Point mutations in a minibinder against a bacterial DinB-like protein

The surface covered by the binder lay on helices of a bacterial DinB-like domain-containing protein, and mixed charged side chains with a tryptophan, a histidine and several small residues. All structures and binding effects described here were computed, not observed in experiments.

Target sequence: MTTADELIADYRRNTWIIREQNKGLTHTQALTQPPYNINCMNWVLGHILASRDDVLAMVGADPLFGSRAGPYTRESEPITEDGPGVVSLDDLIDLVGKSQHALAAALSASGNALTEQIEDEETLAQQIRFLLWHDTYHTGQTDLLRQMSGMNDAIIT

Starting binder, 93 residues: SLTLVEKFEEEFGDGNPSLNEIMEFILEVEDQIAIGGPEVEDAEEVAEEVEEAIEAAEESGASPEDVQSAKDALAELAAMVDEYKEEIAEEAQ

Predicted structure:
Amino acid sequence: MTTADELIADYRRNTWIIREQNKGLTHTQALTQPPYNINCMNWVLGHILASRDDVLAMVGADPLFGSRAGPYTRESEPITEDGPGVVSLDDLIDLVGKSQHALAAALSASGNALTEQIEDEETLAQQIRFLLWHDTYHTGQTDLLRQMSGMNDAIIT
Amino acid sequence: SLTLVEKFEEEFGDGNPSLNEIMEFILEVEDQIAIGGPEVEDAEEVAEEVEEAIEAAEESGASPEDVQSAKDALAELAAMVDEYKEEIAEEAQ
Repeated sequence: MTTADELIADYRRNTWIIREQNKGLTHTQALTQPPYNINCMNWVLGHILASRDDVLAMVGADPLFGSRAGPYTRESEPITEDGPGVVSLDDLIDLVGKSQHALAAALSASGNALTEQIEDEETLAQQIRFLLWHDTYHTGQTDLLRQMSGMNDAIIT
Repeated sequence: SLTLVEKFEEEFGDGNPSLNEIMEFILEVEDQIAIGGPEVEDAEEVAEEVEEAIEAAEESGASPEDVQSAKDALAELAAMVDEYKEEIAEEAQ
């Protein structure tokens, strides 16, 4: 059975990886478009934040990223340059840290609600675990995106 | 290497840290606890220093939203310290 503590710990690991993979990176480097049809670091971080807002909503908490999520949804246009609605890298990293604490508070407060079935015989915890997998997938992209931005190093191996 | 309390004093000893600075420090403390780095007493003491710093920022008029974010961060830290105490106690048996 997936517990609030397990979800929080897994989100914390991802948060640590994201913070490490962005150390020394500039806003301009985070907008570096990879040579293939994949998203830049800036988009990936905003997309993680938008998805963490979905988890907060599932447990009855207020969104953290909020209306800033518009350019960062799966249906958004690619972010290929700086512009209106593009969040700074410093703000994205700050919000990723704050999202960890908001998730921890909201998941801890959920109690037995996490084990109640909500839809199609799934528990809330199982639904959140799918979004944690999504968060982890995008966390994994940050290694390659860091190196593609010109920081040709291996911080986490 | 420095204890968590020494790191707190090095970063904040001469000033009044912002809530954002305190929340970033909490993330660093949590990272250290996750790898078993600090002594339990060090983790407990720095959590109290952080709590006092958050209270001081609140009394100085920090926004309610920032105060809530900092209290969320403190609650996660406190839970991690409690779990850490249990883990260390089990390892000592």

Initially, the binder's helix 2 laid L27 against target R19, G97 and H101, while its E24 and D31 formed salt bridges with target R19. From helix 4, E76 bridged to target R12, hydrogen-bonded to Q100 and H101, and rested on A104. Each design was made from the best one so far, called the parent, and compared with it. All mutations were in the binder.

Design 1 combined L27I, E30D and E76K, and ranked far below the parent for predicted binding. No reliable pose emerged. Lysine reversed the charge facing target R12, and isoleucine reshaped the side chain lying on target H101, but neither effect could be separated from the shortening of E30.

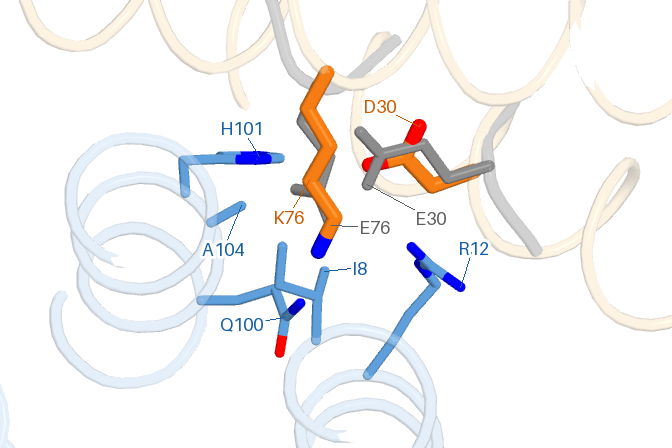
E76K and E30D, overlaid on the parent's pose near target R12, Q100 and H101, with old side chains gray, new ones orange and target residues blue. Dashes in these pictures mark polar contacts in a single prediction; the text goes by what most predictions agree on, which may be fewer bonds.

With E30L alone, design 2 was predicted to bind much less tightly. Binder E30 had only grazed target R12 and H101, yet the leucine variant could not be placed with confidence. An acid near that arginine may have mattered more than its slight contact suggested.

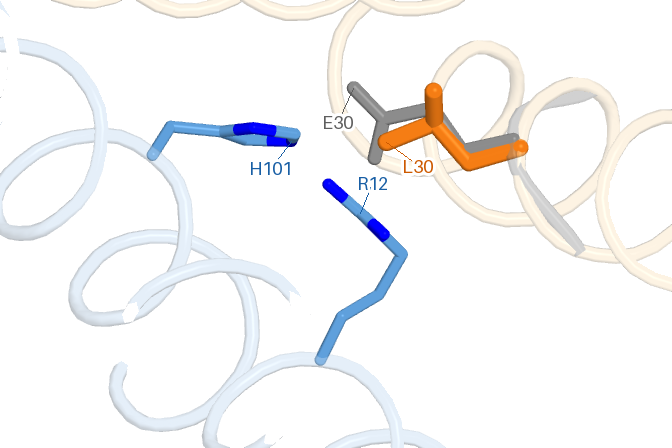
E30L, overlaid on the parent's pose beside target R12 and H101.

In design 3, E30R and E76S sharply decreased the predicted affinity, leaving the binding mode uncertain. Together they removed acids near target R12 and added a positive charge, which plausibly repelled it.

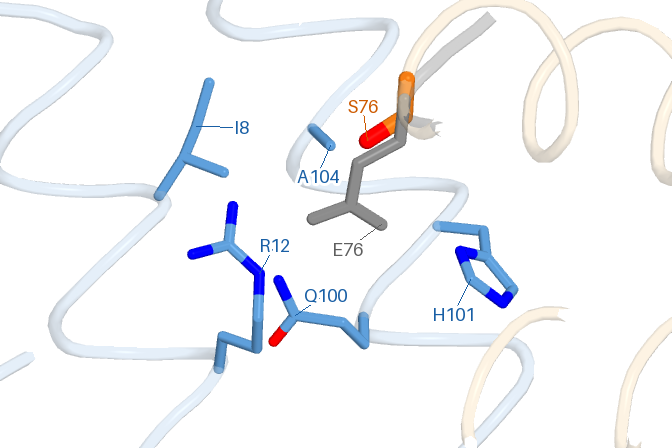
E76S, overlaid on the parent's pose near target R12, Q100, H101 and A104.

Design 4, carrying L27I and A73P, ranked far lower for predicted binding and had no dependable pose. Both original binder residues had leaned on target H101. Proline lacks the backbone hydrogen a helix needs, and isoleucine branches close to the backbone, so either could have disturbed the fit.

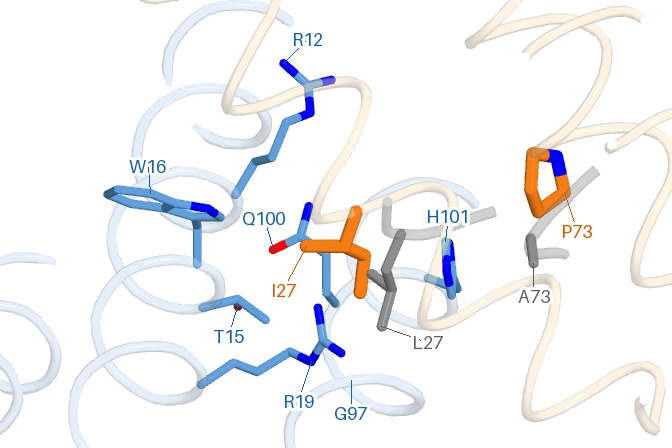
L27I and A73P, with target R12, R19, G97 and H101.

With E24R and E76R, design 5 was expected to bind much more weakly. Its placement was unresolved. The original glutamates had paired with target R19 and R12, respectively, so both mutations probably turned attraction into repulsion.

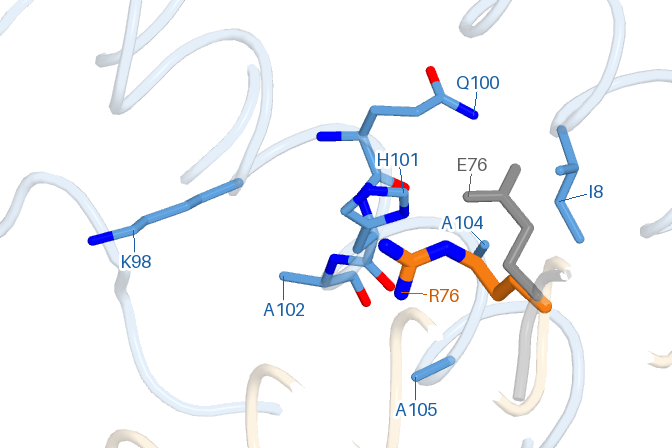
E76R, overlaid on the parent's pose near target Q100, H101 and A104.

E28Q and E76Y greatly reduced the computed affinity of design 6, which found no convincing pose. Glutamine neutralized an acid that had only brushed target R19, while tyrosine replaced the salt bridge partner of target R12 with a bulky ring. Lost charge and crowding were both possible causes.

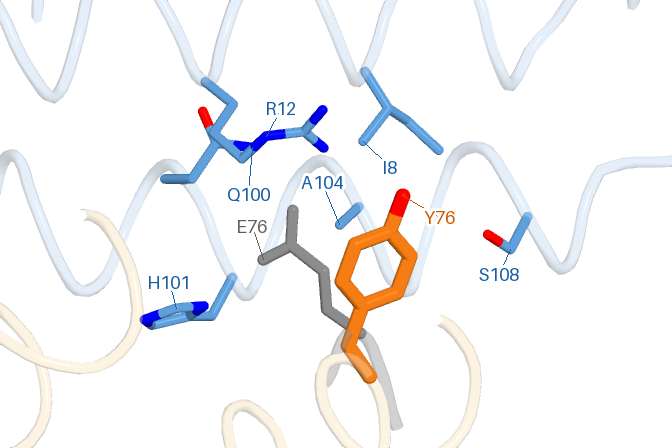
E76Y, with target R12, Q100, H101 and A104.

Design 7 carried only L27P and fell far below the parent in predicted binding. The model could not settle on a complex. Proline removed the leucine's reach across target R19, G97 and H101 and probably distorted helix 2 as well.

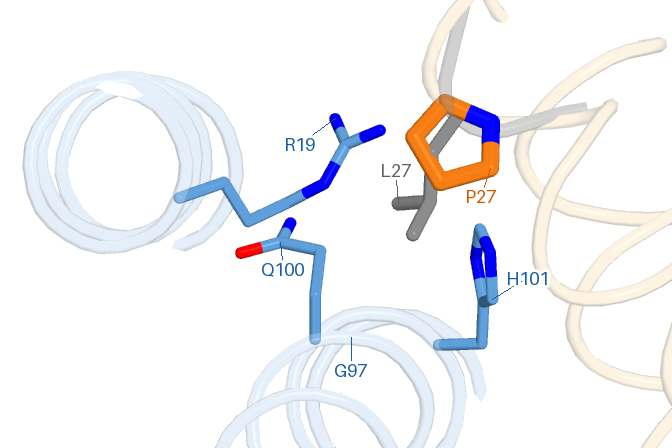
L27P, overlaid on the parent's pose near target R19, G97 and H101.

With L27Q, E30N and E76H, design 8 appeared in the model to bind far less tightly, with no trustworthy pose. A nonpolar contact residue became polar and the acids near target R12 were lost, and any of these changes could have contributed.

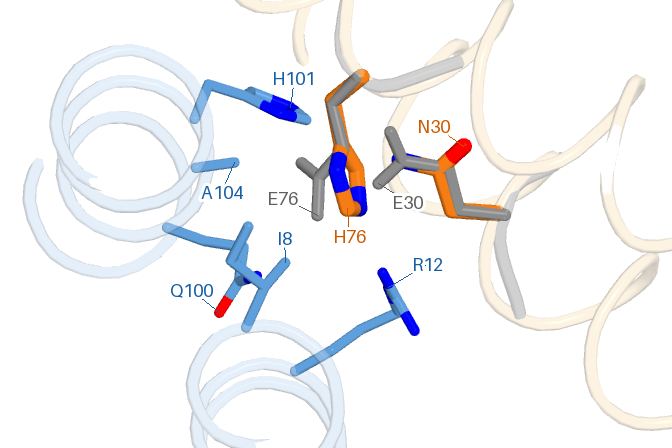
E76H and E30N, overlaid on the parent's pose near target R12, Q100 and H101.

In design 9, N20H and E76R lowered the predicted affinity steeply, and the pose was again uncertain. Histidine replaced the asparagine that had hydrogen-bonded to target K98. Arginine at binder position 76 may again have been repelled by target R12, although it was never tested alone.

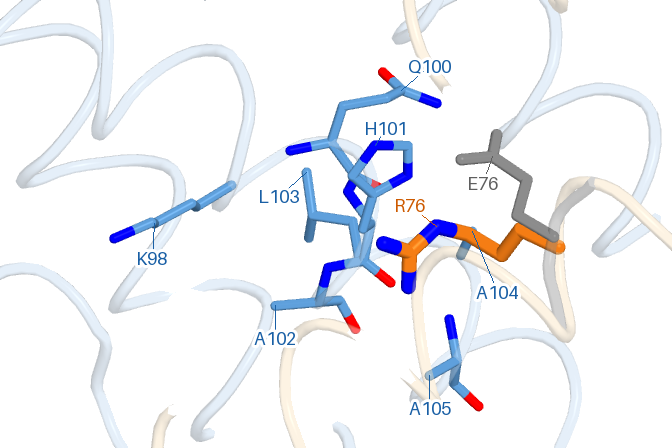
E76R, overlaid on the parent's pose near target K98, Q100, H101 and A104.

Design 10, with E28P and E30D, ranked far lower for predicted binding and could not be positioned reliably. The original glutamates had made only glancing contacts, E28 with target R19 and E30 with target R12 and H101. Proline within helix 2 was a likely cause, though the shorter acid could not be excluded.

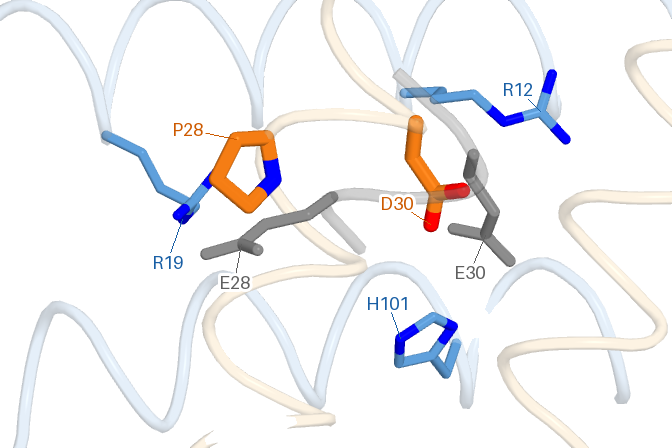
E30D and E28P, with target R12, R19 and H101.

With A34M, design 11 was predicted to bind more tightly and became the parent. Alanine had made no steady contact, whereas methionine lay against target R13 and W16, suggesting that its long, flexible side chain reached unused surface. Target R12 also changed partners, leaving binder E76 for salt bridges with E30 and D31 and a hydrogen bond to the L27 backbone. Binder M23 lost contact with target K98, and D72 with target H101.

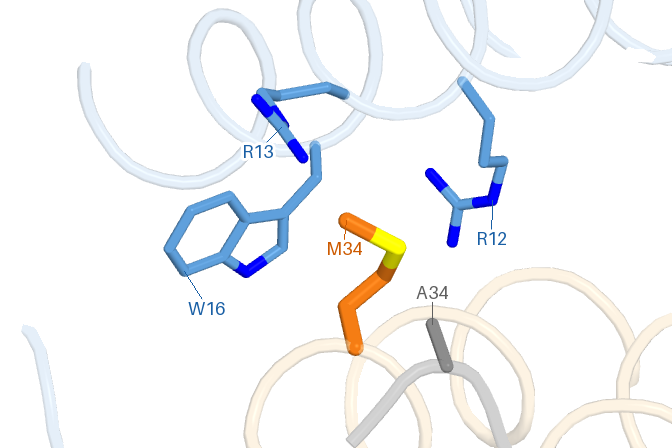
A34M, with target R12, R13 and W16.

E30Y and E76Q greatly decreased the predicted affinity of design 12, and no credible pose remained. In the new parent, E30 bridged to target R12 and hydrogen-bonded to H101, while E76 still engaged target Q100 and A104. Tyrosine could not preserve that salt bridge, which may explain the loss.

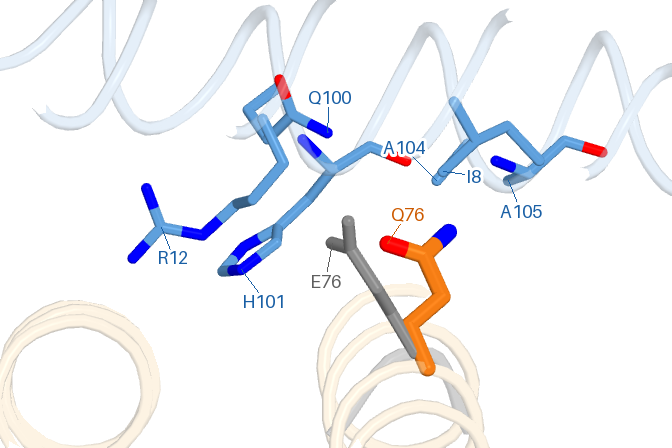
E76Q, overlaid on the parent's pose near target Q100, H101 and A104.

Design 13, carrying D72S, ranked above the parent for predicted binding and replaced it. Aspartate had pressed against target A105, which serine only skimmed. Binder M23 gained side-chain contact and a backbone hydrogen bond with target H101, while E76 left target A104 and M80 left target R12. Removing an unpaired charge beside a nonpolar residue may have let the binder settle better.

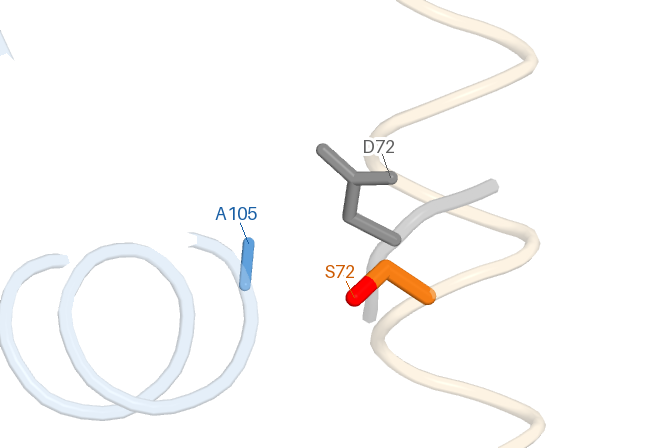
D72S beside target A105.

With E28D, design 14 was predicted to bind about as tightly as the parent, and the mutation was not kept. Aspartate formed a salt bridge with target R19, which glutamate had hardly reached. The bridge perhaps added little because that arginine already had acidic partners.

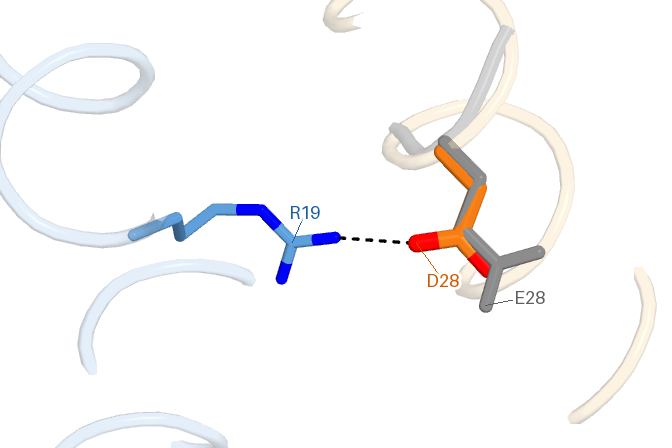
E28D beside target R19.

In design 15, P17I and E76V increased the predicted affinity, and both were carried forward. Binder position 17, in a loop, made no steady target contact before or after. Valine gave up the glutamate's contact with target I8 and hydrogen bond to Q100, and only grazed A104. Meanwhile, binder I26 came against target H101 and M34 against target R12. Neither mutation could be credited alone, but E76 was evidently dispensable by this stage, possibly because target R12 had other partners.

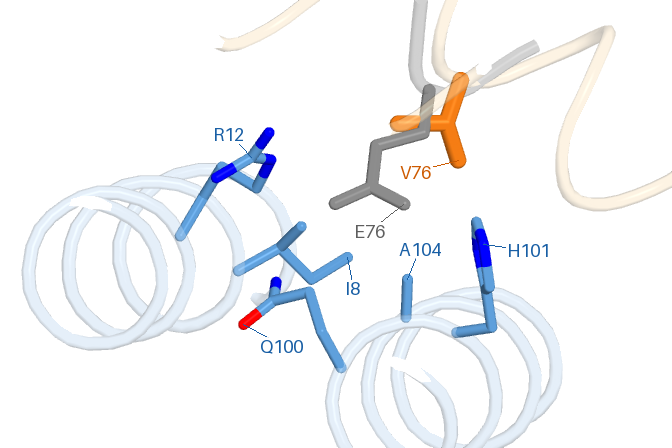
E76V, with target I8, R12, Q100 and A104.

Design 16 combined M23L and E83A and ranked far below the parent for predicted binding. Leucine made only faint contact with target H101, losing the methionine's close fit and backbone hydrogen bond. Neither residue at binder position 83 contacted the target steadily. The looser hold on H101 may have contributed, but an indirect effect of E83A was also possible.

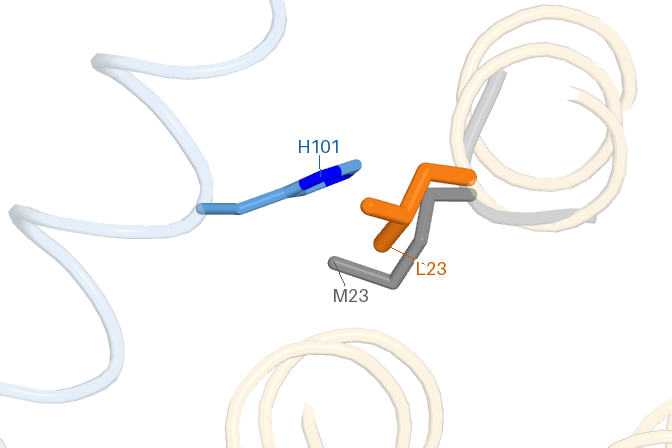
M23L beside target H101.

With E30Y alone, design 17 was predicted to bind much less tightly. The salt bridge to target R12 disappeared and the binder adopted a different pose, with tyrosine hydrogen-bonding to target S51 and D54 and resting on L131 and H134. These contacts apparently did not compensate, supporting the inference that E30 helped hold the binder at its original site.

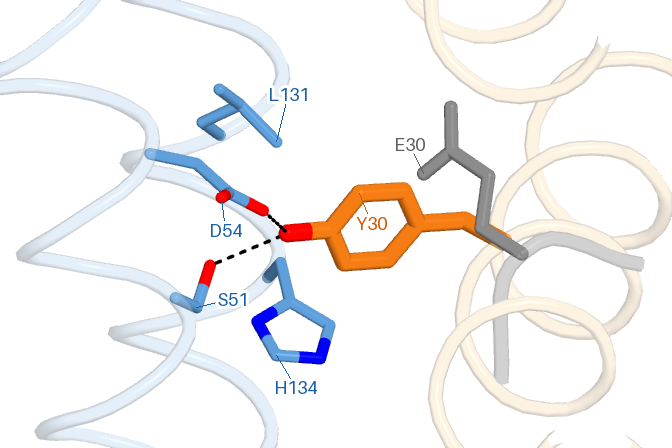
E30Y near target S51, D54, L131 and H134, with the parent binder overlaid on the new pose.

In design 18, N20D, M23L and S69L raised the predicted affinity, and all were retained. Aspartate turned a marginal contact with target K98 into a salt bridge. L69 reached target H101, where serine had made no steady contact. L23 this time kept both the close fit and the backbone hydrogen bond to H101, so its effect seemed to depend on the accompanying mutations. The individual contributions were not isolated.

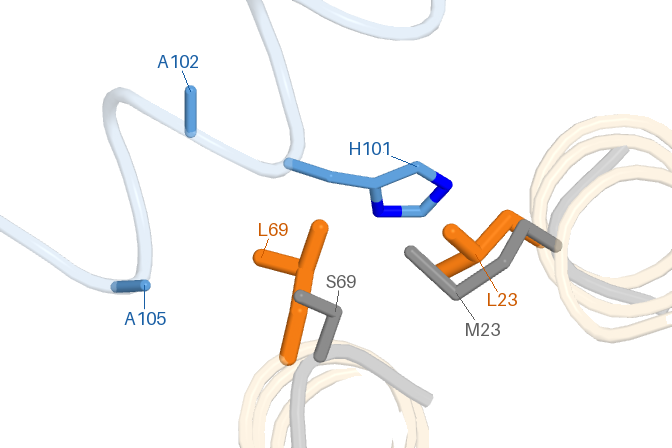
M23L and S69L, with target H101, A102 and A105.

Design 18 was the best overall, with a confidently modelled interface and far better predicted binding than the starting binder. It carried P17I, N20D, M23L, A34M, S69L, D72S and E76V.

Final sequence: SLTLVEKFEEEFGDGNISLDEILEFILEVEDQIMIGGPEVEDAEEVAEEVEEAIEAAEESGASPEDVQLAKSALAVLAAMVDEYKEEIAEEAQ

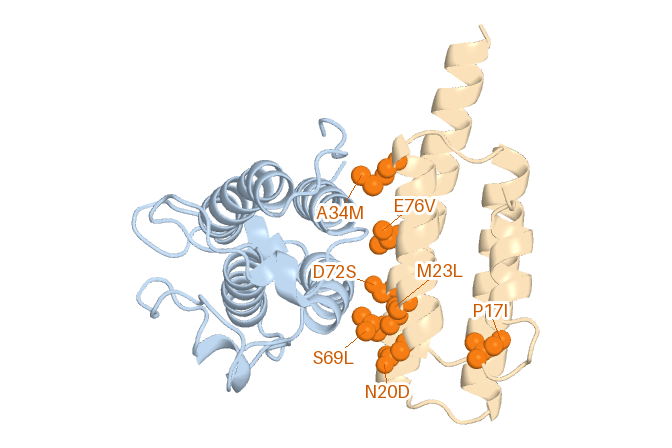
The final complex, with the target pale blue, the binder pale orange and the side chains that differ from the start as orange spheres.

Overall, the predictions favored nonpolar side chains around target H101, supplied by binder L23, I26, L27, L69 and A73, and a long hydrophobic residue at position 34 to cover target R12, R13 and W16, with I35 also on W16. They favored acids opposite the target's basic residues: binder E30 and D31 at R12, E24 and D31 at R19, and D20 at K98. This held even though E24 lay near target D94 and D31 near target E20. Serine was preferred to aspartate at binder position 72, and valine was accommodated at 76 once target R12 was paired elsewhere. The predictions argued against replacing binder E30 or L27, placing positive charges near the target's arginines, and introducing proline into the contacting helices, although much of that evidence came from combined mutations.